Interviewer: What is the target, and where does the binder sit?

Designer: It is a GIY-YIG nuclease family protein from Alphaproteobacteria, possibly a single domain of it. A 79-residue minibinder lies across a surface of helices, strands and loops. Every structure and outcome here is computed, not measured.

Interviewer: The target sequence is: MGTIVTWPGASGTSYRTELFPIGTQFNAVSGVYILCASTSPDRWTALYVGETQSLYDRLNANPGAHDGIVCASGCGATHIAVMRADGDALRLLVETDLRHSLNPPCNKQSVPAKTIADILG

The starting binder is: QKAGPLYEKNNEEYKNFEKKFDDFVEEIKKNADKLSPEDLRKLKKMLLEIGSGGLSIEEMEEKLEKVKKVFEEMLKEAQ

Folding the sequences together gives this model.
Amino acid sequence: MGTIVTWPGASGTSYRTELFPIGTQFNAVSGVYILCASTSPDRWTALYVGETQSLYDRLNANPGAHDGIVCASGCGATHIAVMRADGDALRLLVETDLRHSLNPPCNKQSVPAKTIADILG
Amino acid sequence: QKAGPLYEKNNEEYKNFEKKFDDFVEEIKKNADKLSPEDLRKLKKMLLEIGSGGLSIEEMEEKLEKVKKVFEEMLKEAQ
Repeated sequence: MGTIVTWPGASGTSYRTELFPIGTQFNAVSGVYILCASTSPDRWTALYVGETQSLYDRLNANPGAHDGIVCASGCGATHIAVMRADGDALRLLVETDLRHSLNPPCNKQSVPAKTIADILG
Repeated sequence: QKAGPLYEKNNEEYKNFEKKFDDFVEEIKKNADKLSPEDLRKLKKMLLEIGSGGLSIEEMEEKLEKVKKVFEEMLKEAQ
């Protein structure tokens, strides 16, 4: 039922996310999320890309404790695009690929998570 | 303001996939010095496509097995 928004990754992979208004309640599932704002109908700008083992814990229970979410809200975020991403390695890989492509203004305040890129080094 | 679509029951298949995926990433790490940067980028791309959204758990598992086969061939050629 939700609106689908597709985001490009630096790898060339396209990611399918579901878009929800901020304040939407989520289940405690693992995922990648993108705080975003509309610049026009059907155009969305990414303000923060994050990952979590629990969308509920990060986005509903205590979002104000997370600097990236606070920053994105201050930049005018109105929506959250989410996708399920099971597995620590996969979730971190996806988050990093999206972050490198989208270069969101609020990710400069986040502590980097480990990625498969560490494997390549 | 409720996101019904992002609910999931606890599912053994997803937990099994997570373990298989993480174990395979560790296997790549153990053997990374045997692979070229190009090989590692190819593996990374294939793994990322599994997480692109819209795949069933069965499709994700099938794709992971294909990446494992590609990885095994890369190791054979490196010997």

The first candidate carries Leu40Val and Leu47Ala, in the binder's second helix. What happens?

Designer: Leu40 rests against the target's Leu120, and Leu47 grazes its Leu90. The predicted effect is strongly negative, and the binder has no reliable placement. Shrinking both side chains may leave the hydrophobic face underfilled.

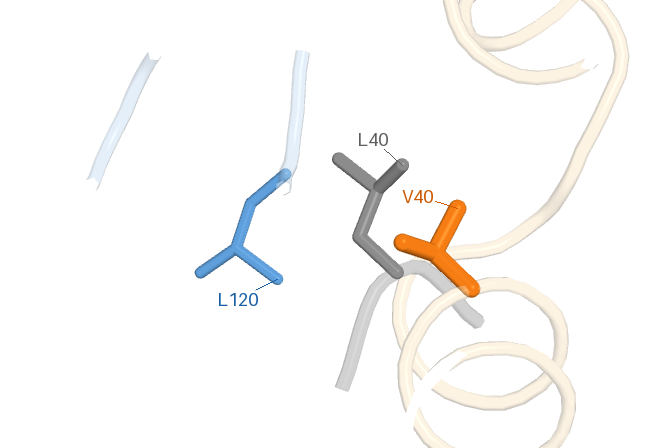
Leu40Val beside target Leu120, with the old side chain gray, the new one orange and the target's residues blue. Each close-up shows one of several predicted models, with close polar atoms joined by dashes; the description keeps to bonds found in a majority of the models.

Interviewer: What about Leu40Lys?

Designer: This replaces the same leucine against target Leu120. Predicted affinity rises, making this the working design. Lysine keeps that contact, probably through its long hydrocarbon stem, while its charged tip can face water. The binder's Lys29, Lys44 and Leu47 also gain contacts with target Ile116, Gly121 and Leu93, respectively.

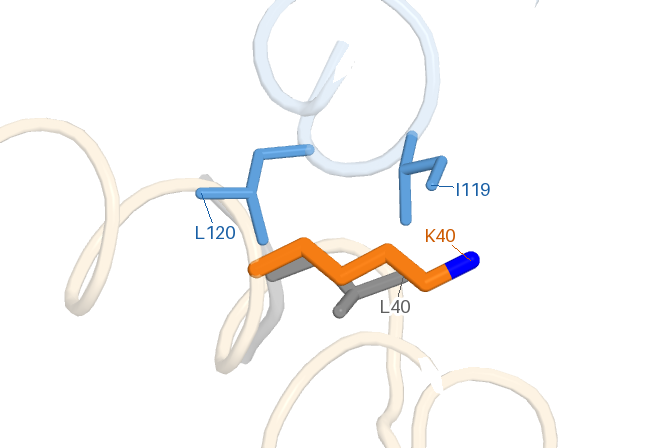
Leu40Lys with target Ile119 and Leu120.

Interviewer: And Tyr14Gln with Lys45Gln?

Designer: Tyr14, in the first helix, lies against target Arg84 and Asp86. Lys45, in the second, brushes target Ser11, Gly12 and Thr13. The pair is predicted to be highly deleterious. Gln14 hydrogen-bonds to Arg84 and Gln45 to Thr13, but these bonds apparently cannot replace the ring's packing, the lysine's charge, or both.

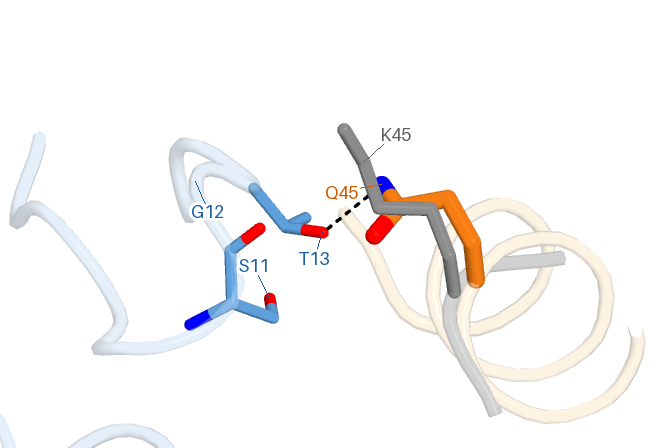
Lys45Gln with target Ser11, Gly12 and Thr13.

Interviewer: How do Lys2Asp and Lys45Ile fare?

Designer: Lys2, in the binder's opening loop, has no lasting target contact, while Lys45 skims the target around Ser11. Predicted affinity falls sharply. Neither replacement holds a contact, and binder Lys29 loses target Ile116. Isoleucine may suit that polar patch poorly, though removing two positive charges could also matter.

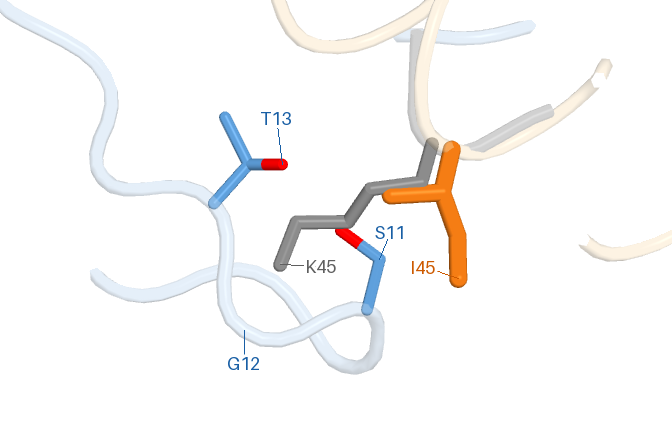
Lys45Ile with target Ser11, Gly12 and Thr13.

Interviewer: What does Tyr7His do?

Designer: Tyr7, also in the opening loop, makes a backbone hydrogen bond to target Asn27. The predicted effect is strongly negative. Histidine only grazes Asn27. Its smaller, more polar ring may support the loop less well.

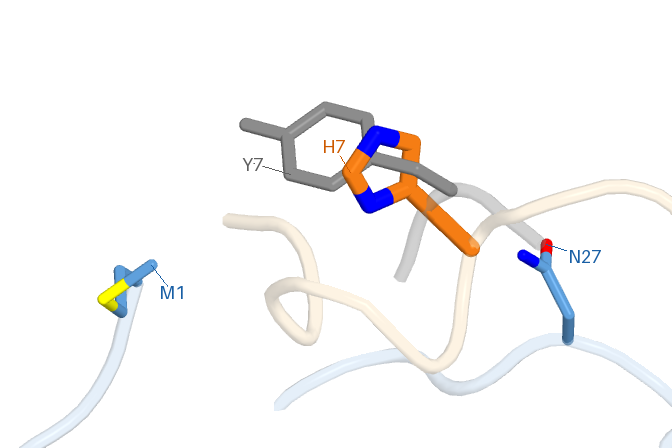
Tyr7His with target Met1 and Asn27.

Interviewer: Suppose Tyr7Arg comes with Glu8Arg?

Designer: Tyr7 has that bond to Asn27, and Glu8 lightly touches target Asn27, Val29 and Arg84. This candidate is predicted to be deleterious. Both arginines make only glancing contacts, and binder Asn10 loses its hydrogen bond to Arg84. Extra positive charge near that target arginine may be unwelcome.

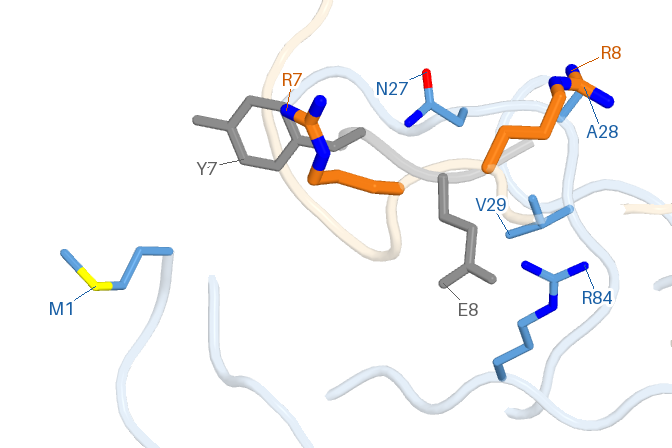
Tyr7Arg and Glu8Arg with target Met1, Asn27, Ala28, Val29 and Arg84.

Interviewer: What about Lys29Met, in the first helix?

Designer: Lys29 leans on target Ile116 and Ile119. The mutation is predicted to be neutral, so lysine stays. Methionine keeps both contacts and adds target Leu120, but binder Lys44 lets go of target Gly121. The gain and loss may cancel.

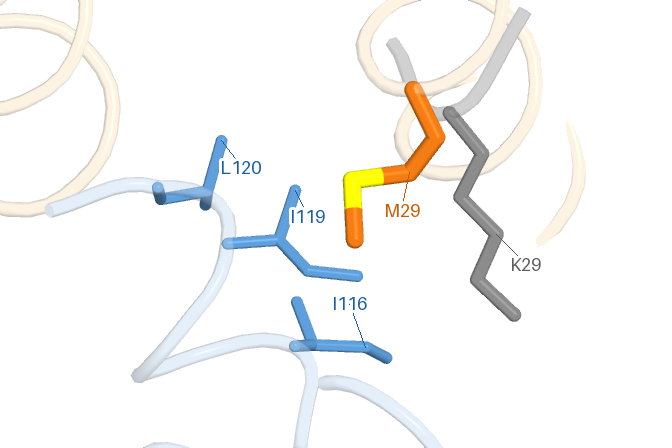
Lys29Met with target Ile116, Ile119 and Leu120.

Interviewer: And Lys9Met together with Glu49Arg?

Designer: Lys9, in the opening loop, brushes target Asn27, Val29 and Arg84. Glu49, in the second helix, brushes target Thr13. Predicted affinity falls. Both replacements remain peripheral, and binder Tyr7 gains target Val29 while Lys29 loses target Ile116. These contacts offer no clear explanation.

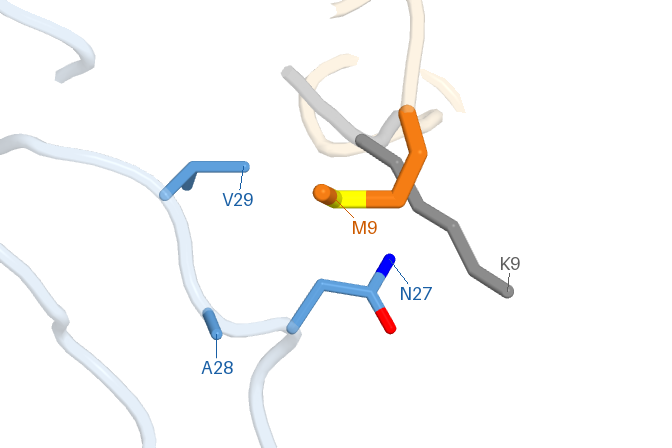
Lys9Met with target Asn27, Ala28 and Val29.

Interviewer: What happens with Ser52Asp?

Designer: Ser52, in the loop after the second helix, forms a backbone-to-backbone hydrogen bond with Arg16 on a target strand. The predicted effect is severely negative, leaving no dependable binding position. Such a bond requires close approach, which a larger, charged side chain probably obstructs.

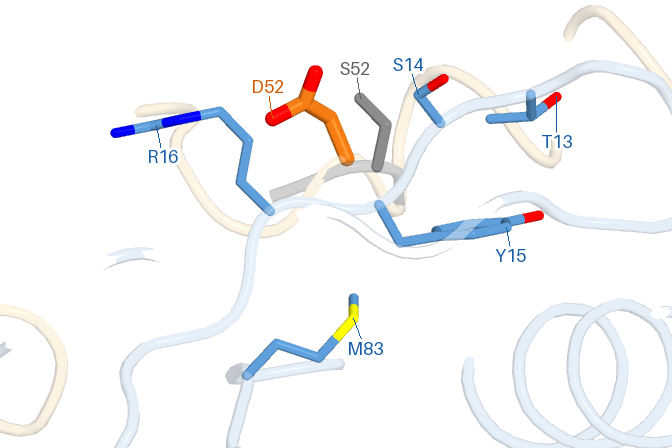
Ser52Asp with target Thr13, Ser14, Tyr15, Arg16 and Met83.

Interviewer: How about Tyr7Phe with Lys45Phe?

Designer: Tyr7 bonds through its backbone to target Asn27, and Lys45 skirts target Ser11 through Thr13. Predicted affinity falls steeply. Phe7 lies against Asn27, Phe45 grazes Ser11 and Thr13, and binder Asn10 loses its bond to target Arg84. This is another losing pair that removes Lys45, though it cannot assign blame by itself.

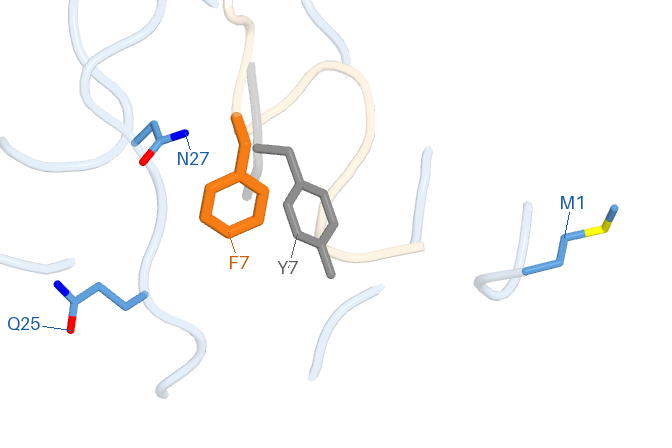
Tyr7Phe with target Met1, Gln25 and Asn27.

Interviewer: And Glu8Arg with Leu48Ile?

Designer: Glu8 has only its light contacts, whereas Leu48, in the second helix, sits against target Leu93, Val94 and Asp97. Together they are predicted to be very deleterious. Arg8 holds no contact. Ile48 keeps Leu93 and Asp97 but trades Val94 for target Ser11, Thr13 and Tyr15. Branching near the backbone may spoil the fit, although the arginine could contribute.

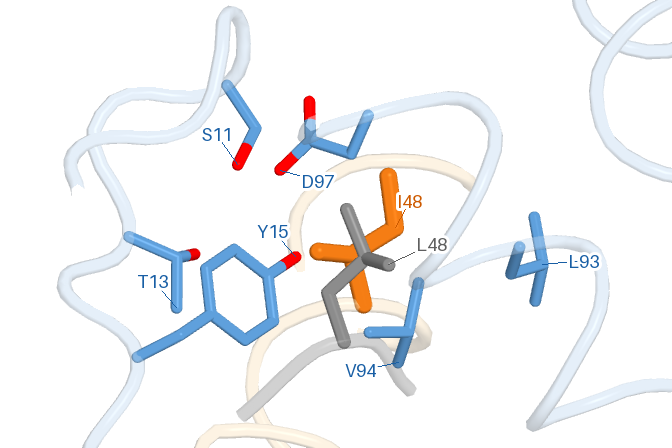
Leu48Ile with target Ser11, Thr13, Tyr15, Leu93, Val94 and Asp97.

Interviewer: What comes of Tyr14Asp and Val25Gln?

Designer: Both are in the first helix, where Tyr14 covers target Arg84 and Asp86 and Val25 meets target Ala89 and Ile116. There is a large fall in predicted affinity. The binder shifts, Asp14 has no stable partner, Gln25 retains only Ile116, and binder Lys29 loses that residue. Making both positions more polar probably weakens the helix's packing.

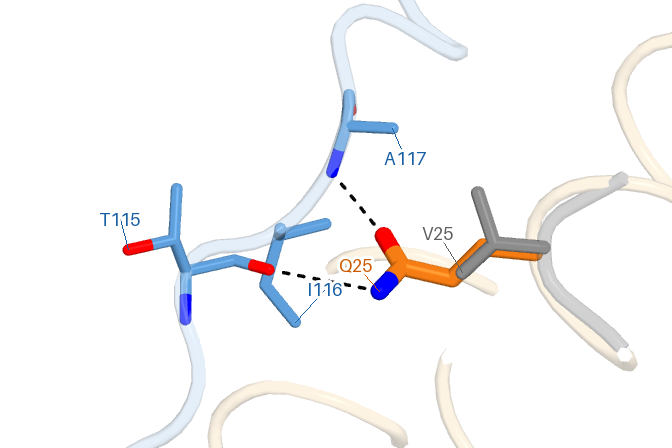
Val25Gln with target Thr115, Ile116 and Ala117, the old binder overlaid on the new pose.

Interviewer: What about Tyr14Leu?

Designer: This again removes the ring from target Arg84 and Asp86. The predicted effect is strongly negative. Leucine still touches both, and binder Pro5 and Leu6 gain contacts, but Asn10 and Lys44 lose their hydrogen bonds to target Arg84 and Gly121. Hydrophobicity alone seems insufficient; a flat aromatic ring may suit the arginine better.

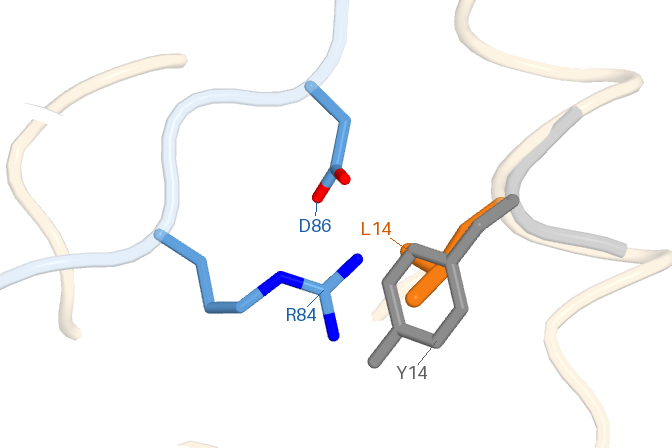
Tyr14Leu with target Arg84 and Asp86.

Interviewer: And Tyr7Phe by itself?

Designer: The tyrosine starts with its backbone bond to target Asn27. Predicted affinity is essentially unchanged, and tyrosine stays. Phenylalanine merely brushes Asn27, as histidine does, so a large aromatic ring may matter more than that bond. This also implicates Lys45Phe in the earlier pair.

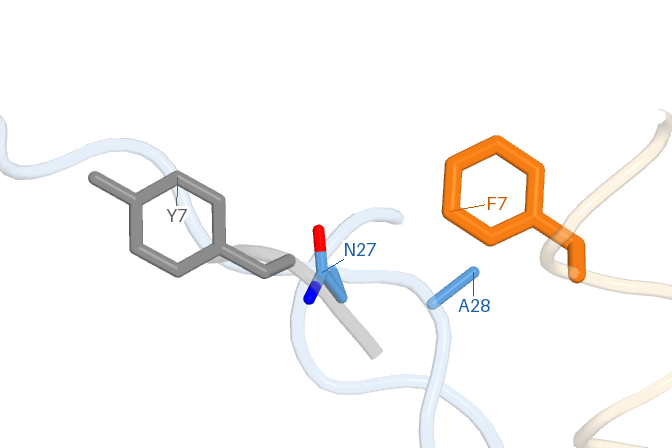
Tyr7Phe with target Asn27 and Ala28, the old binder overlaid on the new pose.

Interviewer: How do Glu18Ala and Lys44Leu fare?

Designer: The binder's Glu18, in the first helix, lies against target Asp86 and Gly87. Lys44, in the second, touches target Leu120 and Gly121 and hydrogen-bonds to the latter's backbone. The pair is predicted to be beneficial and joins the working design. Ala18 still meets Asp86, now without a like charge, and Leu44 nestles against target Ile116, Ala117 and Leu120. Nearby, binder Lys29 moves from target Ile116 and Ile119 to Leu120. Reduced repulsion and better hydrophobic packing are both plausible, and neither is isolated.

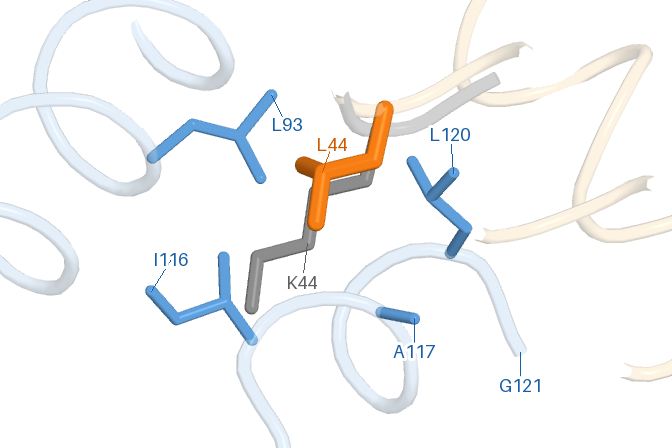
Lys44Leu with target Leu93, Ile116, Ala117, Leu120 and Gly121.

Interviewer: What does Tyr14Asp do alone in this design?

Designer: Tyr14 still rests on target Arg84 and Asp86. The predicted effect is negative. Aspartate forms a salt bridge with Arg84 but sits near the like-charged Asp86, and binder Leu48 loses target Val94. The bridge apparently cannot make up for that repulsion and the missing ring.

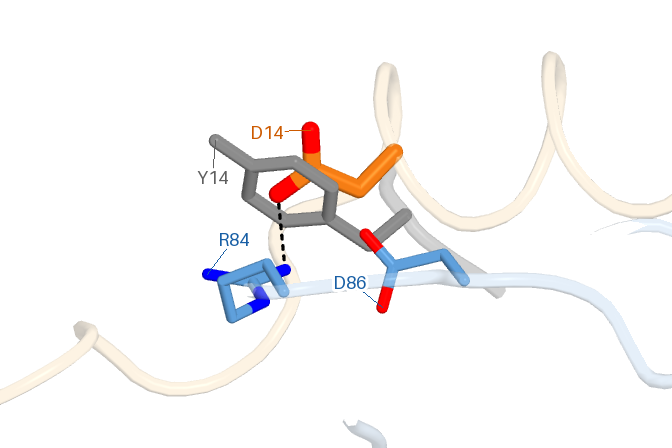
Tyr14Asp with target Arg84 and Asp86.

Interviewer: And Phe24Leu with Met60Gln?

Designer: Phe24, in the first helix, has no persistent target contact, and Met60, in the third, just grazes target Asp86. Predicted affinity rises, so both enter the working design. Neither new residue holds on to the target. Binder Lys45 gains a hydrogen bond to the backbone of target Ser11, while Asn10 loses target Val29. The benefit may be indirect, through how the binder's helices settle.

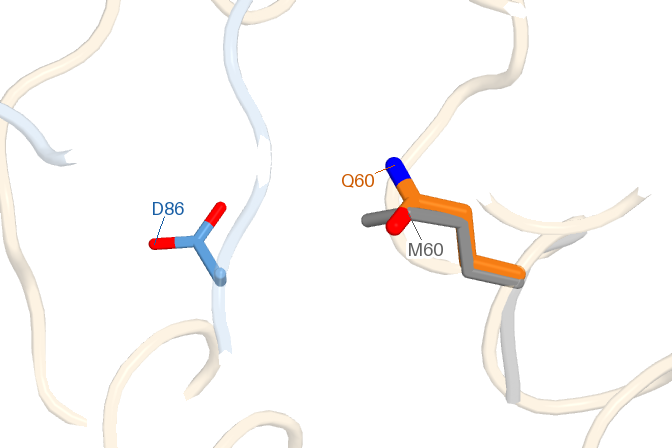
Met60Gln with target Asp86.

Interviewer: Which design is best overall?

Designer: That one, combining Glu18Ala, Phe24Leu, Leu40Lys, Lys44Leu and Met60Gln. Its predicted binding is far better than the starting design's, and its interface is modelled with confidence.

Its sequence is: QKAGPLYEKNNEEYKNFAKKFDDLVEEIKKNADKLSPEDKRKLLKMLLEIGSGGLSIEEQEEKLEKVKKVFEEMLKEAQ

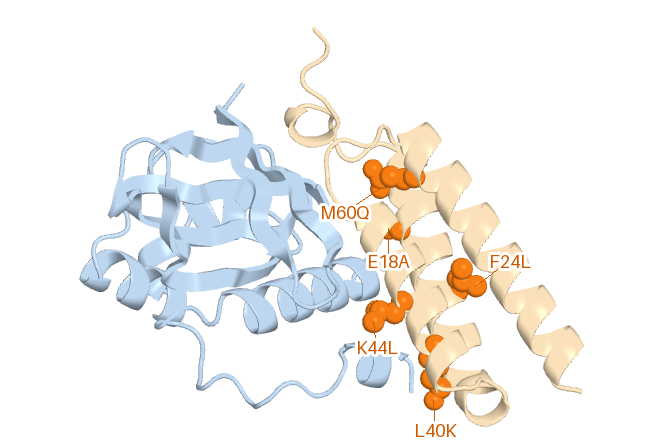
The final complex, with the target pale blue, the binder pale orange and side chains that differ from the start as orange spheres.

Interviewer: So what does this target want from a binder?

Designer: The predictions favor a hydrophobic core, with binder Phe21, Val25, Leu44, Leu47 and Leu48 covering target Ala89, Leu90, Leu93, Ile116, Ala117 and Leu120. Around it, they favor lysine at binder position 40, which ends up bonding to target Gly121, and at 45, beside target Ser11. Position 29 accepts lysine or methionine.

They also favor tyrosine at 14 against target Arg84 and Asp86, a large aromatic ring at 7, and a small serine at 52, where the backbone meets target Arg16. Alanine at 18 looks suitable, though the evidence comes from a pair of mutations.

The changes to avoid are losing those rings or putting aspartate at 52 and, less certainly, replacing Lys45, shrinking or reshaping the core leucines, or placing acids beside target Asp86. In these predictions, a new hydrogen bond or salt bridge does not reliably repay lost packing.